# Reading an antibody interface with a ThiamineS protein

The surface this antibody Fv covers on its target, a ThiamineS protein from Bacillota, combines hydrophobic strand residues, an acidic patch, a group of arginines and a glycine-rich tail.

Target sequence: MTIYLPTPLRRHAGGAREVEVSGSTIREVFTGLKENYPDLASQLWDDEADDLKKYLSVFLNDENVRNLQGPDTPVGEKDEISVIPAIAGGSR

Starting antibody: VH: QVQLVQSGAEVKKPGSSVKVSCEASGVTFKLYIYSWVRQAPGQGLEWMGGIFLGAGTINYAQKFQGRVTITADGLTSTVYMELSRLRSEDTAVYFCARIFLLRRDLDIGFDIWGQGTMVTVSA VL: DIQMTQSPSSLSASVGDRVTITCRASQSLDWGLNWYQQKPGKAPSLLIFSADKLQSGVPSRFSGSGSGTDFTLTISSLQPEDFATYYCQQADSLPWTFGQGTKVEIK

Predicted complex (target, then binder):
């Protein structure tokens, strides 16, 4: 499945507008980023909280994962994941 | 065919409050940031604040902190802006505007604007 | 707050002219810069987002360029419907701020 990155985050993925990822839950997908995109992973995941960074909204297709099962939300291979800063104007 | 339809013009006295509505149609309401931007006669644009329902966040420009309240009703897809303790310099056209977060690009720009609501504050 | 300074404040031009409007931010922008067109009595409309990306439905005579602190809106061949006021706007940090506007008038 694909994670779409807003402009300010692309520098943490070599300028890519999107990254291809695998995993069966949001947790597995975002923690799995550490293998190939460690800088990006550090911007998106809070290891101490075992959760997404609190200032991010992560959408699975059209639904905010916090309105689903949070990090335990199931994901499929055709799903699209969007990372959107919770603060208007974007993350830096 | 997306529209933002605002409530009608208002004439208010100094010290009172005004509440302007902005109804969104034809969209998934929660994926957008809705902002209020005002324009005094013959002047430029001034961002007042915004709400992102999908993230549950509200932000206000410091200039308006304590006087402006932005709320939303997801059932009616309507955003509200209330400005209190009105003064003559609050006379302006008040626009609601939407930021469309393109899934693939995730870029920020006000792509849809309401028609504007004239608020006149006079003694 | 990020201050946005447009230049010029107004200009007079003829149909067919190449028009260039500049915008300077008081600090470097990551998201880039947006450009809006506003006609009298109307709401603004988005022309350019992220410095150089053309909004859907906007004619190709409009283009944006720049990065960091310095940005430019160009109209390659001015048309009668382009006489309007143009605003730049940063969406990099709150509060979002606009330039003071550039009025393009018929000569």
């Amino acid at each position: 499945m694909t994670i779409y990155l807003p402009t300010p985050l692309r520098r943490h993925a070599g300028g890519a507008r999107e990254v291809e990822v695998s995993g069966s839950t949001i947790r597995e997908v975002f923690t799995g980023l550490k293998e190939n995109y460690p800088d990006l992973a550090s911007q998106l995941w809070d290891d101490e909280a075992d959760d997404l960074k609190k200032y991010l909204s992560v959408f699975l297709n059209d639904e905010n994962v916090r309105n689903l099962q949070g990090p335990d939300t199931p994901v499929g291979e055709k799903d699209e994941i969007s990372v959107i800063p919770a603060i208007a104007g974007g993350s830096r | 065919q997306v529209q933002l339809v605002q409530s009608g013009a208002e004439v208010k006295k100094p010290g009172s409050s005004v509440k302007v509505s902005c109804e969104a149609s034809g969209v998934t309401f929660k994926l957008y940031i809705y902002s209020w931007v005002r324009q005094a006669p013959g002047q430029g644009l001034e961002w007042m604040g915004g709400i992102f329902l999908g993230a549950g966040t509200i932000n206000y420009a410091q200039k308006f902190q304590g006087r402006v309240t932005i709320t939303a009703d997801g059932l009616t897809s309507t955003v509200y802006m209330e400005l209190s303790r009105l003064r003559s310099e609050d006379t302006a056209v008040y626009f609601c505007a939407r930021i469309f977060l393109l899934r693939r690009d995730l870029d920020i720009g006000f792509d849809i604007w309401g028609q504007g609501t004239m608020v006149t504050v006079s003694a | 707050d990020i201050q946005m300074t447009q230049s010029p404040s107004s200009l007079s031009a003829s149909v067919g002219d190449r028009v260039t409007i500049t915008c300077r931010a008081s600090q470097s922008l990551d998201w880039g810069l947006n450009w809006y067109q506003q006609k009298p009595g109307k709401a603004p409309s988005l022309l350019i987002f992220s410095a150089d990306k053309l909004q859907s439905g906007v004619p190709s005579r409009f283009s944006g360029s720049g990065s960091g602190t310095d940005f430019t809106l160009t109209i390659s061949s001015l048309q009668p419907e382009d006489f309007a006021t143009y605003y730049c706007q940063q969406a990099d940090s709150l509060p979002w701020t606009f330039g003071q506007g550039t009025k393009v008038e018929i000569k």

All structures here are computer models, and the binding effects are predicted from them rather than measured. Antibody residues carry the prefix VH or VL, unprefixed residues belong to the target, and numbering runs sequentially along each chain. Each mutant is compared with the baseline, the best design so far.

## VH L106H and VL S93T

Would VH L106H/VL S93T lose grip on the target?

Result: Yes, its predicted grip loosens. VH L106, in CDR-H3, rests against Y4, L5 and P6, while VL S93 has no stable contact. Polar histidine may suit that patch poorly, but the mutant cannot be placed reliably and neither swap is isolated.

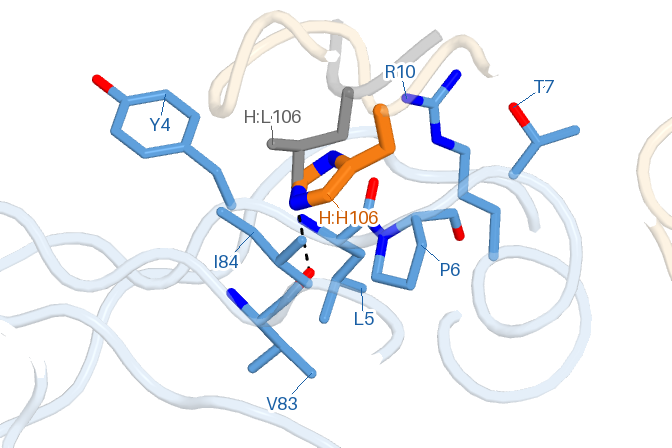
VH L106H near Y4, L5 and P6, with the old side chain gray, the new one orange and target residues blue. The close-ups each come from a single predicted structure, whose polar contacts are dashed; the text goes by what most predictions agree on, which may be fewer bonds.

## VH A55H

Can you tell me whether VH A55H improves affinity?

Result: No, predicted affinity drops. This CDR-H2 alanine only grazes S57 and N64. Histidine may be too bulky here, although the mutant's position is too uncertain to tell.

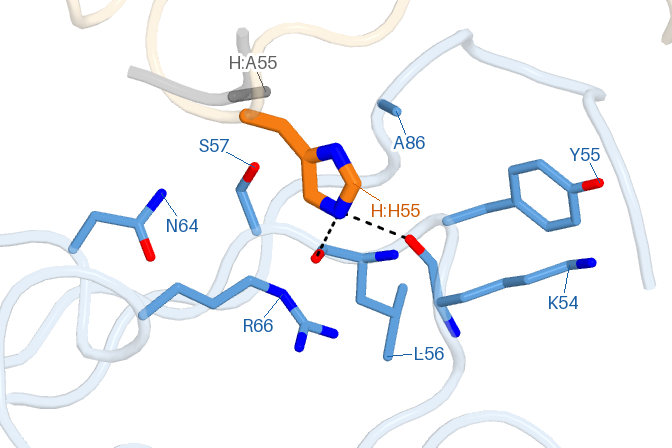
VH A55H near S57 and N64.

## VH L31V/F52I

Does VH L31V/F52I sacrifice binding strength?

Result: Yes, computed strength falls. VH L31 in CDR-H1 lies against F59 and D62, and VH F52 in CDR-H2 against F59 and I84. Smaller side chains plausibly cover this surface less well, but no dependable model of the mutant confirms it.

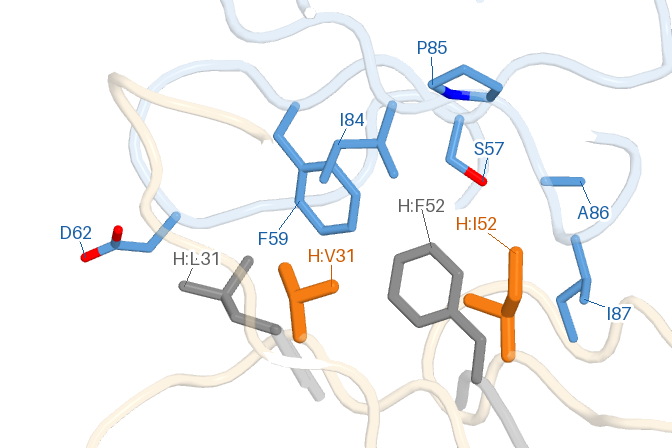
VH L31V/F52I near F59, D62 and I84.

## VH T57A and VL L29I

How would you characterise the effect of VH T57A/VL L29I?

Result: Favourable: predicted binding improves, and both swaps enter the baseline. VH T57 gives up packing and a hydrogen bond to the A86 backbone, leaving an alanine that brushes A88. VL I29 just reaches R11.

The antibody also shifts. VH N59 gains a hydrogen bond to the I87 backbone, the VH R103 backbone bonds to S82, and VH R104 meets E80. Links from VH K30 to E63, VH L31 to D62 and VH D105 to R10 disappear. The benefit may come from this overall reseating.

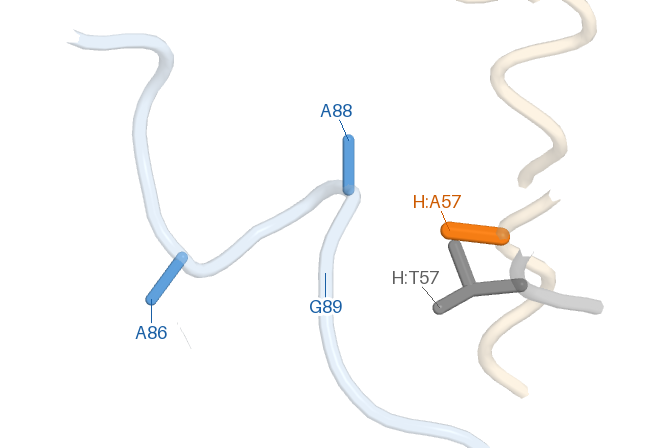
VH T57A near A86, A88 and G89.

## VH I58T and VL S93L

What do you predict VH I58T/VL S93L does to complex formation?

Result: Formation is predicted to be favoured, and both swaps are kept. VH position 58 skims the tail before and after, and VL position 93 still lacks a steady partner. VH R103 adds packing against E80, but the swapped residues' own contacts do not explain the gain.

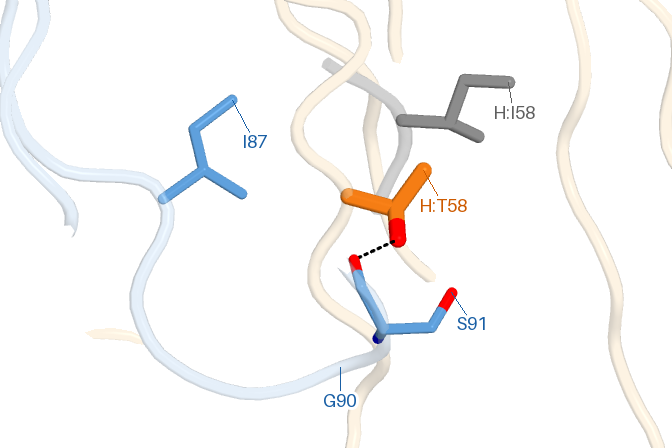
VH I58T near I87, G90 and S91.

## VH I108L

If VH I108L were made, would it lose grip?

Result: No, its modelled grip tightens, and it becomes the baseline. Isoleucine at this CDR-H3 position touches P85, whereas leucine reaches both P8 and P85. Moving the branch along an equally large side chain seems to improve the fit to these prolines. VL S50 also gains a hydrogen bond to T7.

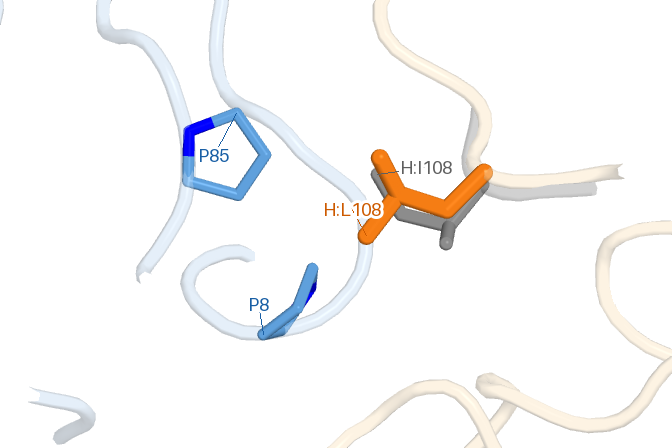
VH I108L near P8 and P85.

## VH R103K/R104M

Would you say VH R103K/R104M improves affinity?

Result: No, predicted affinity drops sharply. In CDR-H3, VH R103 forms salt bridges with D62 and E80, and VH R104 with E80. Lysine keeps the D62 bridge and methionine still lies against Y4, but neither engages E80. Abandoning that acid is a likely cost.

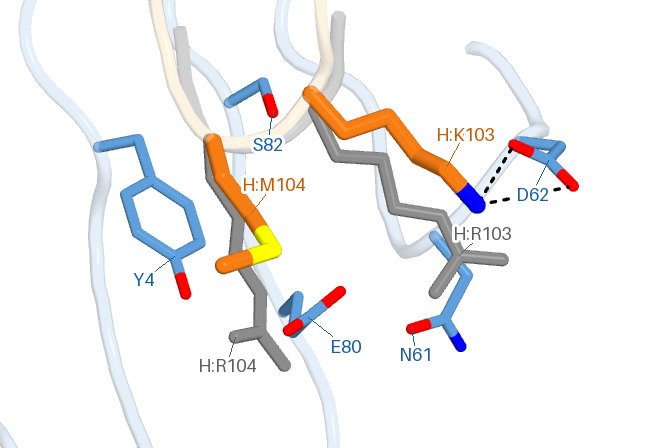
VH R103K/R104M near Y4, D62 and E80.

## VH F52I/L106I

Is binding strength sacrificed by VH F52I/L106I?

Result: Yes, computed strength falls greatly. The VH F52 ring spans S57, F59, I84, I87 and A88, while isoleucine retains only I87. The VH G54 backbone also loses its hydrogen bond to N64. VH I106 keeps leucine's contacts and adds I84 and R10, so suspicion falls mainly on the missing ring.

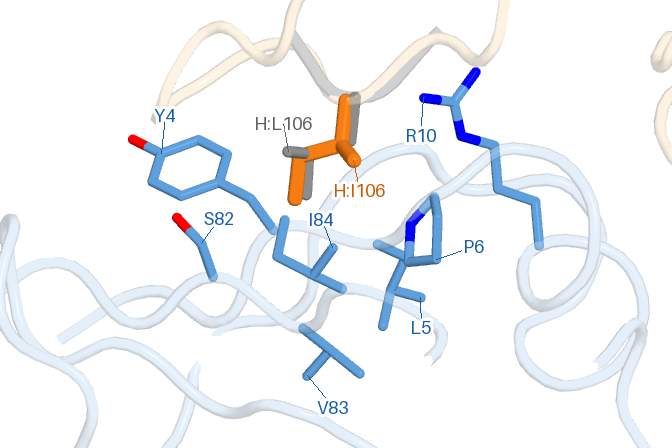
VH L106I near Y4, L5, P6 and I84.

## VH F52I and VL S50Y

How would you describe the effect of VH F52I/VL S50Y?

Result: Strongly unfavourable for predicted binding. VH I52 touches only A86 and I87. In CDR-L2, VL Y50 trades serine's hydrogen bond to T7 for packing against T7 and R10 and a bond to the G15 backbone. Bonds from VH D107 to T7 and VH G54 to N64 vanish too. Either swap could contribute.

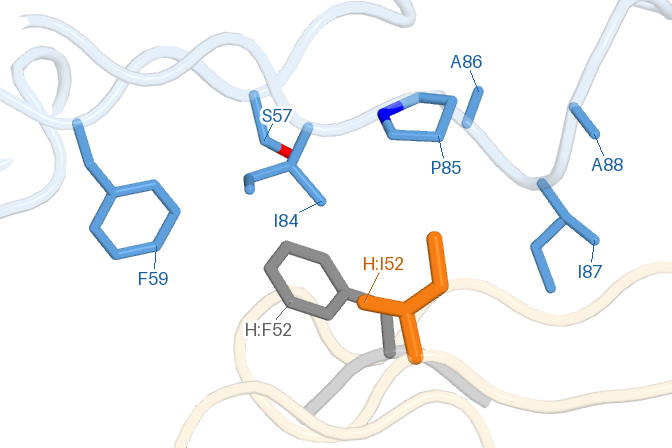
VH F52I near F59, I84, A86 and I87.

## VH L31F

What should VH L31F do to complex formation?

Result: It is predicted to leave formation about the same, so the baseline stands. Leucine contacts F59 and I84, and phenylalanine contacts F59 and D62, apparently an even trade.

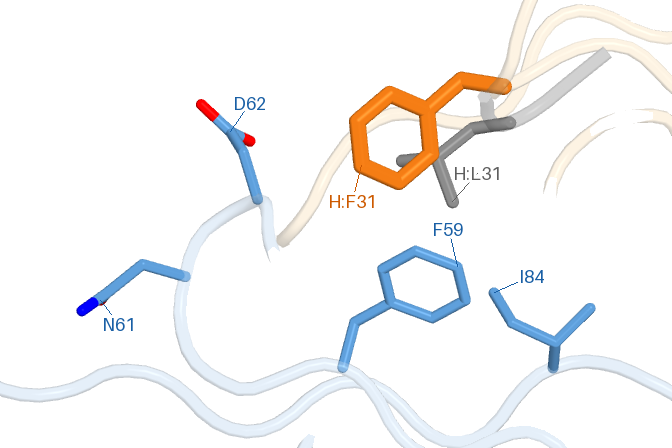
VH L31F near F59, D62 and I84.

## VH N59R

Would a VH N59R mutant lose its hold?

Result: No, its expected hold is much the same, and asparagine stays. In this baseline, that CDR-H2 residue lightly touches I87 and G89, whereas arginine lies along I87, A88 and G89. The extra tail contact brings no evident reward.

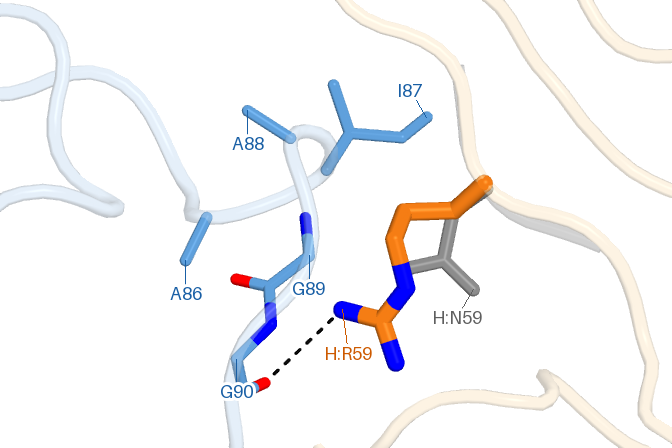
VH N59R near I87, A88 and G89.

## VL D92R

Can anyone say whether VL D92R improves affinity?

Result: No, predicted affinity falls steeply. This CDR-L3 aspartate forms a salt bridge with R11. Reversing its charge probably turns attraction into repulsion, though the mutant yields no trustworthy bound structure.

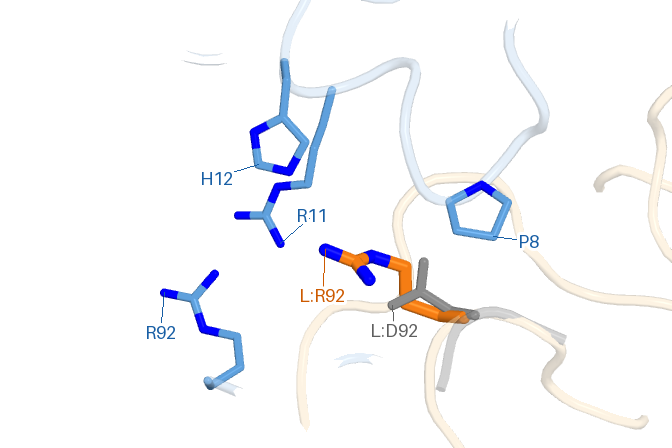
VL D92R near P8, R11 and H12.

## VH R103Y

Does VH R103Y cost binding strength?

Result: Yes, modelled strength declines. Tyrosine finds no lasting contact, forfeiting the bridges to D62 and E80, the packing against N61 and the backbone bond to S82. This lone swap suggests that the acidic patch prefers a long, positive side chain.

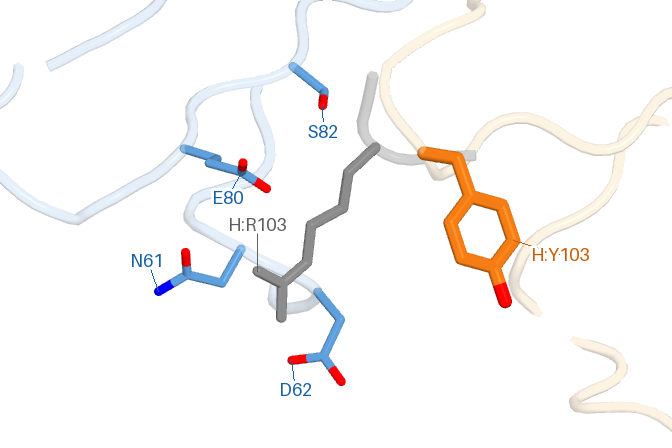
VH R103Y near N61, D62, E80 and S82.

## VL L93M

How would you characterise VL L93M?

Result: Neutral: predicted binding is essentially unaltered, and leucine remains. Neither side chain at this CDR-L3 position steadily engages the target in this comparison.

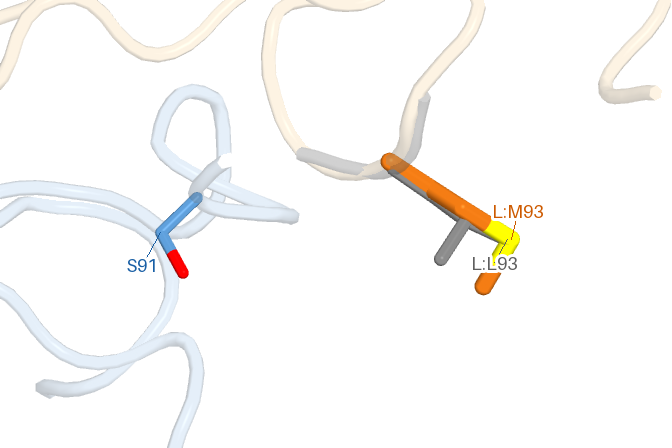
VL L93M near S91.

## VH F52Y/D105A

What is your forecast for complex formation with VH F52Y/D105A?

Result: Formation is predicted to be disfavoured. Tyrosine keeps S57 and I84 but loses F59, I87 and A88, and the VH G54 bond to N64 goes. Alanine removes the VH D105 salt bridge to R17. Lost packing, lost charge pairing or both may be responsible.

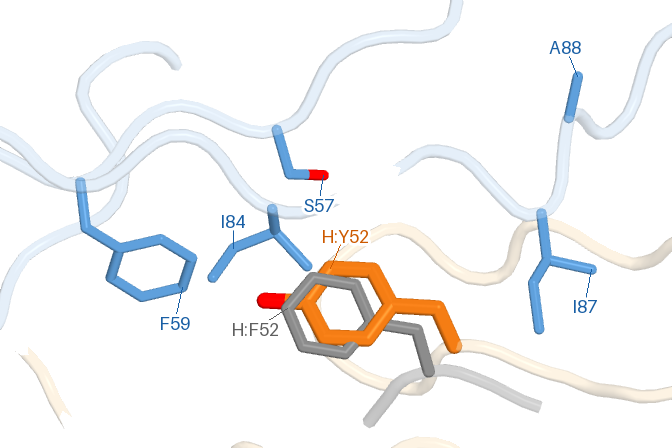
VH F52Y near S57, F59, I84 and I87.

## VL D30G/L94T

If VL D30G/L94T were made, would its grip loosen?

Result: No, its predicted grip tightens, and both swaps join the baseline. Glycine in CDR-L1 surrenders a salt bridge to R11, and threonine in CDR-L3 only brushes I87 and G89, where leucine sat against I87. The VH G54 bond to N64 is lost as well. VL W31 now settles against R11, perhaps freed by its glycine neighbour, but the contacts explain the gain only partly.

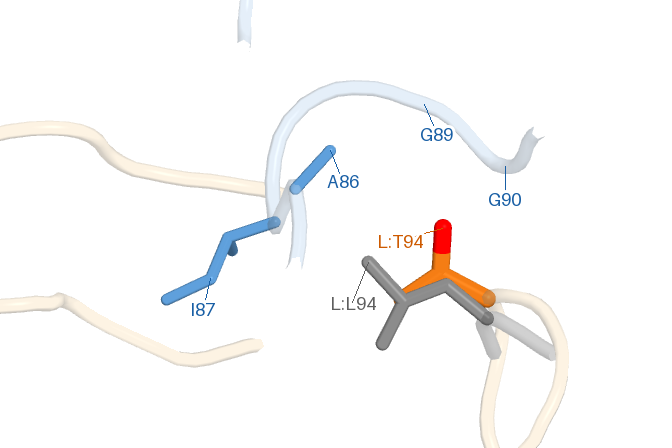
VL L94T near I87 and G89.

## VL G32V

Could you tell me whether VL G32V improves affinity?

Result: No, predicted affinity drops heavily. This CDR-L1 glycine scarcely meets T7, while valine presses against T7 and P8. The VH G54 bond to N64 returns, but VL K53 comes close to the similarly positive R17. Crowding and repulsion may outweigh the added contact.

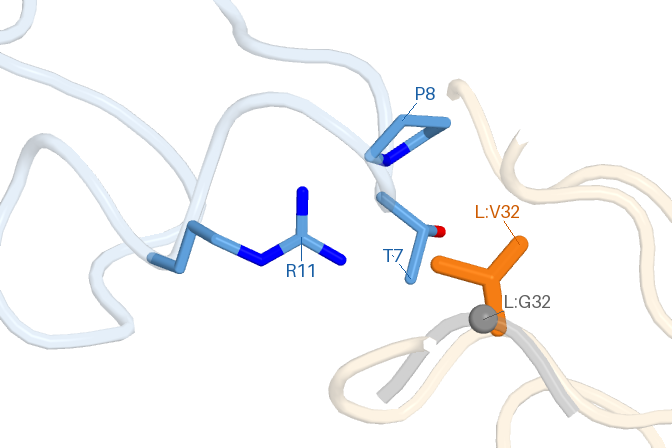
VL G32V near T7, P8 and R11.

## The resulting design

The best design carries VH T57A/I58T/I108L and VL L29I/D30G/S93L/L94T, and is predicted to bind far better than the start. In its confidently modelled interface, VH K30 again pairs with E63, and VL L93 now contacts G90 and R92.

Final sequence: VH: QVQLVQSGAEVKKPGSSVKVSCEASGVTFKLYIYSWVRQAPGQGLEWMGGIFLGAGATNYAQKFQGRVTITADGLTSTVYMELSRLRSEDTAVYFCARIFLLRRDLDLGFDIWGQGTMVTVSA VL: DIQMTQSPSSLSASVGDRVTITCRASQSIGWGLNWYQQKPGKAPSLLIFSADKLQSGVPSRFSGSGSGTDFTLTISSLQPEDFATYYCQQADLTPWTFGQGTKVEIK

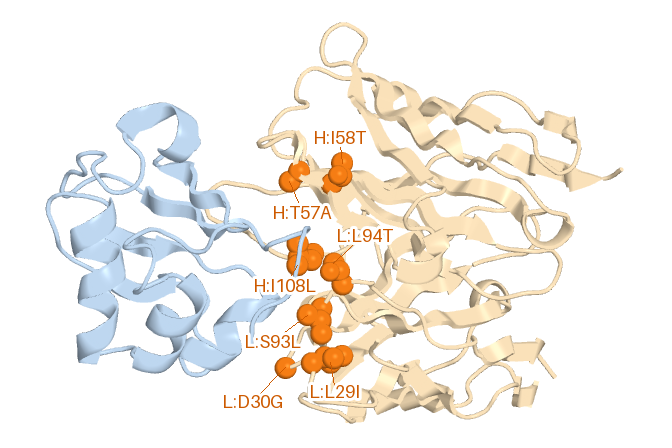
The whole final complex, with the target pale blue, the antibody pale orange and side chains that differ from the start as orange spheres.

## What does this target want?

The predictions favour hydrophobic coverage flanked by matched charges. Phenylalanine at VH 52 covers F59, I84 and I87, leucine at VH 106 covers Y4, L5 and P6, and leucine at VH 108 spans P8 and P85. The case for the first two rests on paired swaps, while the third is tested alone.

For the acidic patch around D62 and E80, they favour arginines at VH 103 and 104. The target's R10, R11 and R17 are met by aspartates at VH 105, VH 107 and VL 92, while T7 takes hydrogen bonds from VH D107 and VL S50.

The models argue against reversing or removing the charges at VL 92 and VH 103, replacing VH F52, or adding bulk at VL G32 and VH A55. They are more tolerant at VH 31, VH 59 and VL 93, where different side chains fare about equally.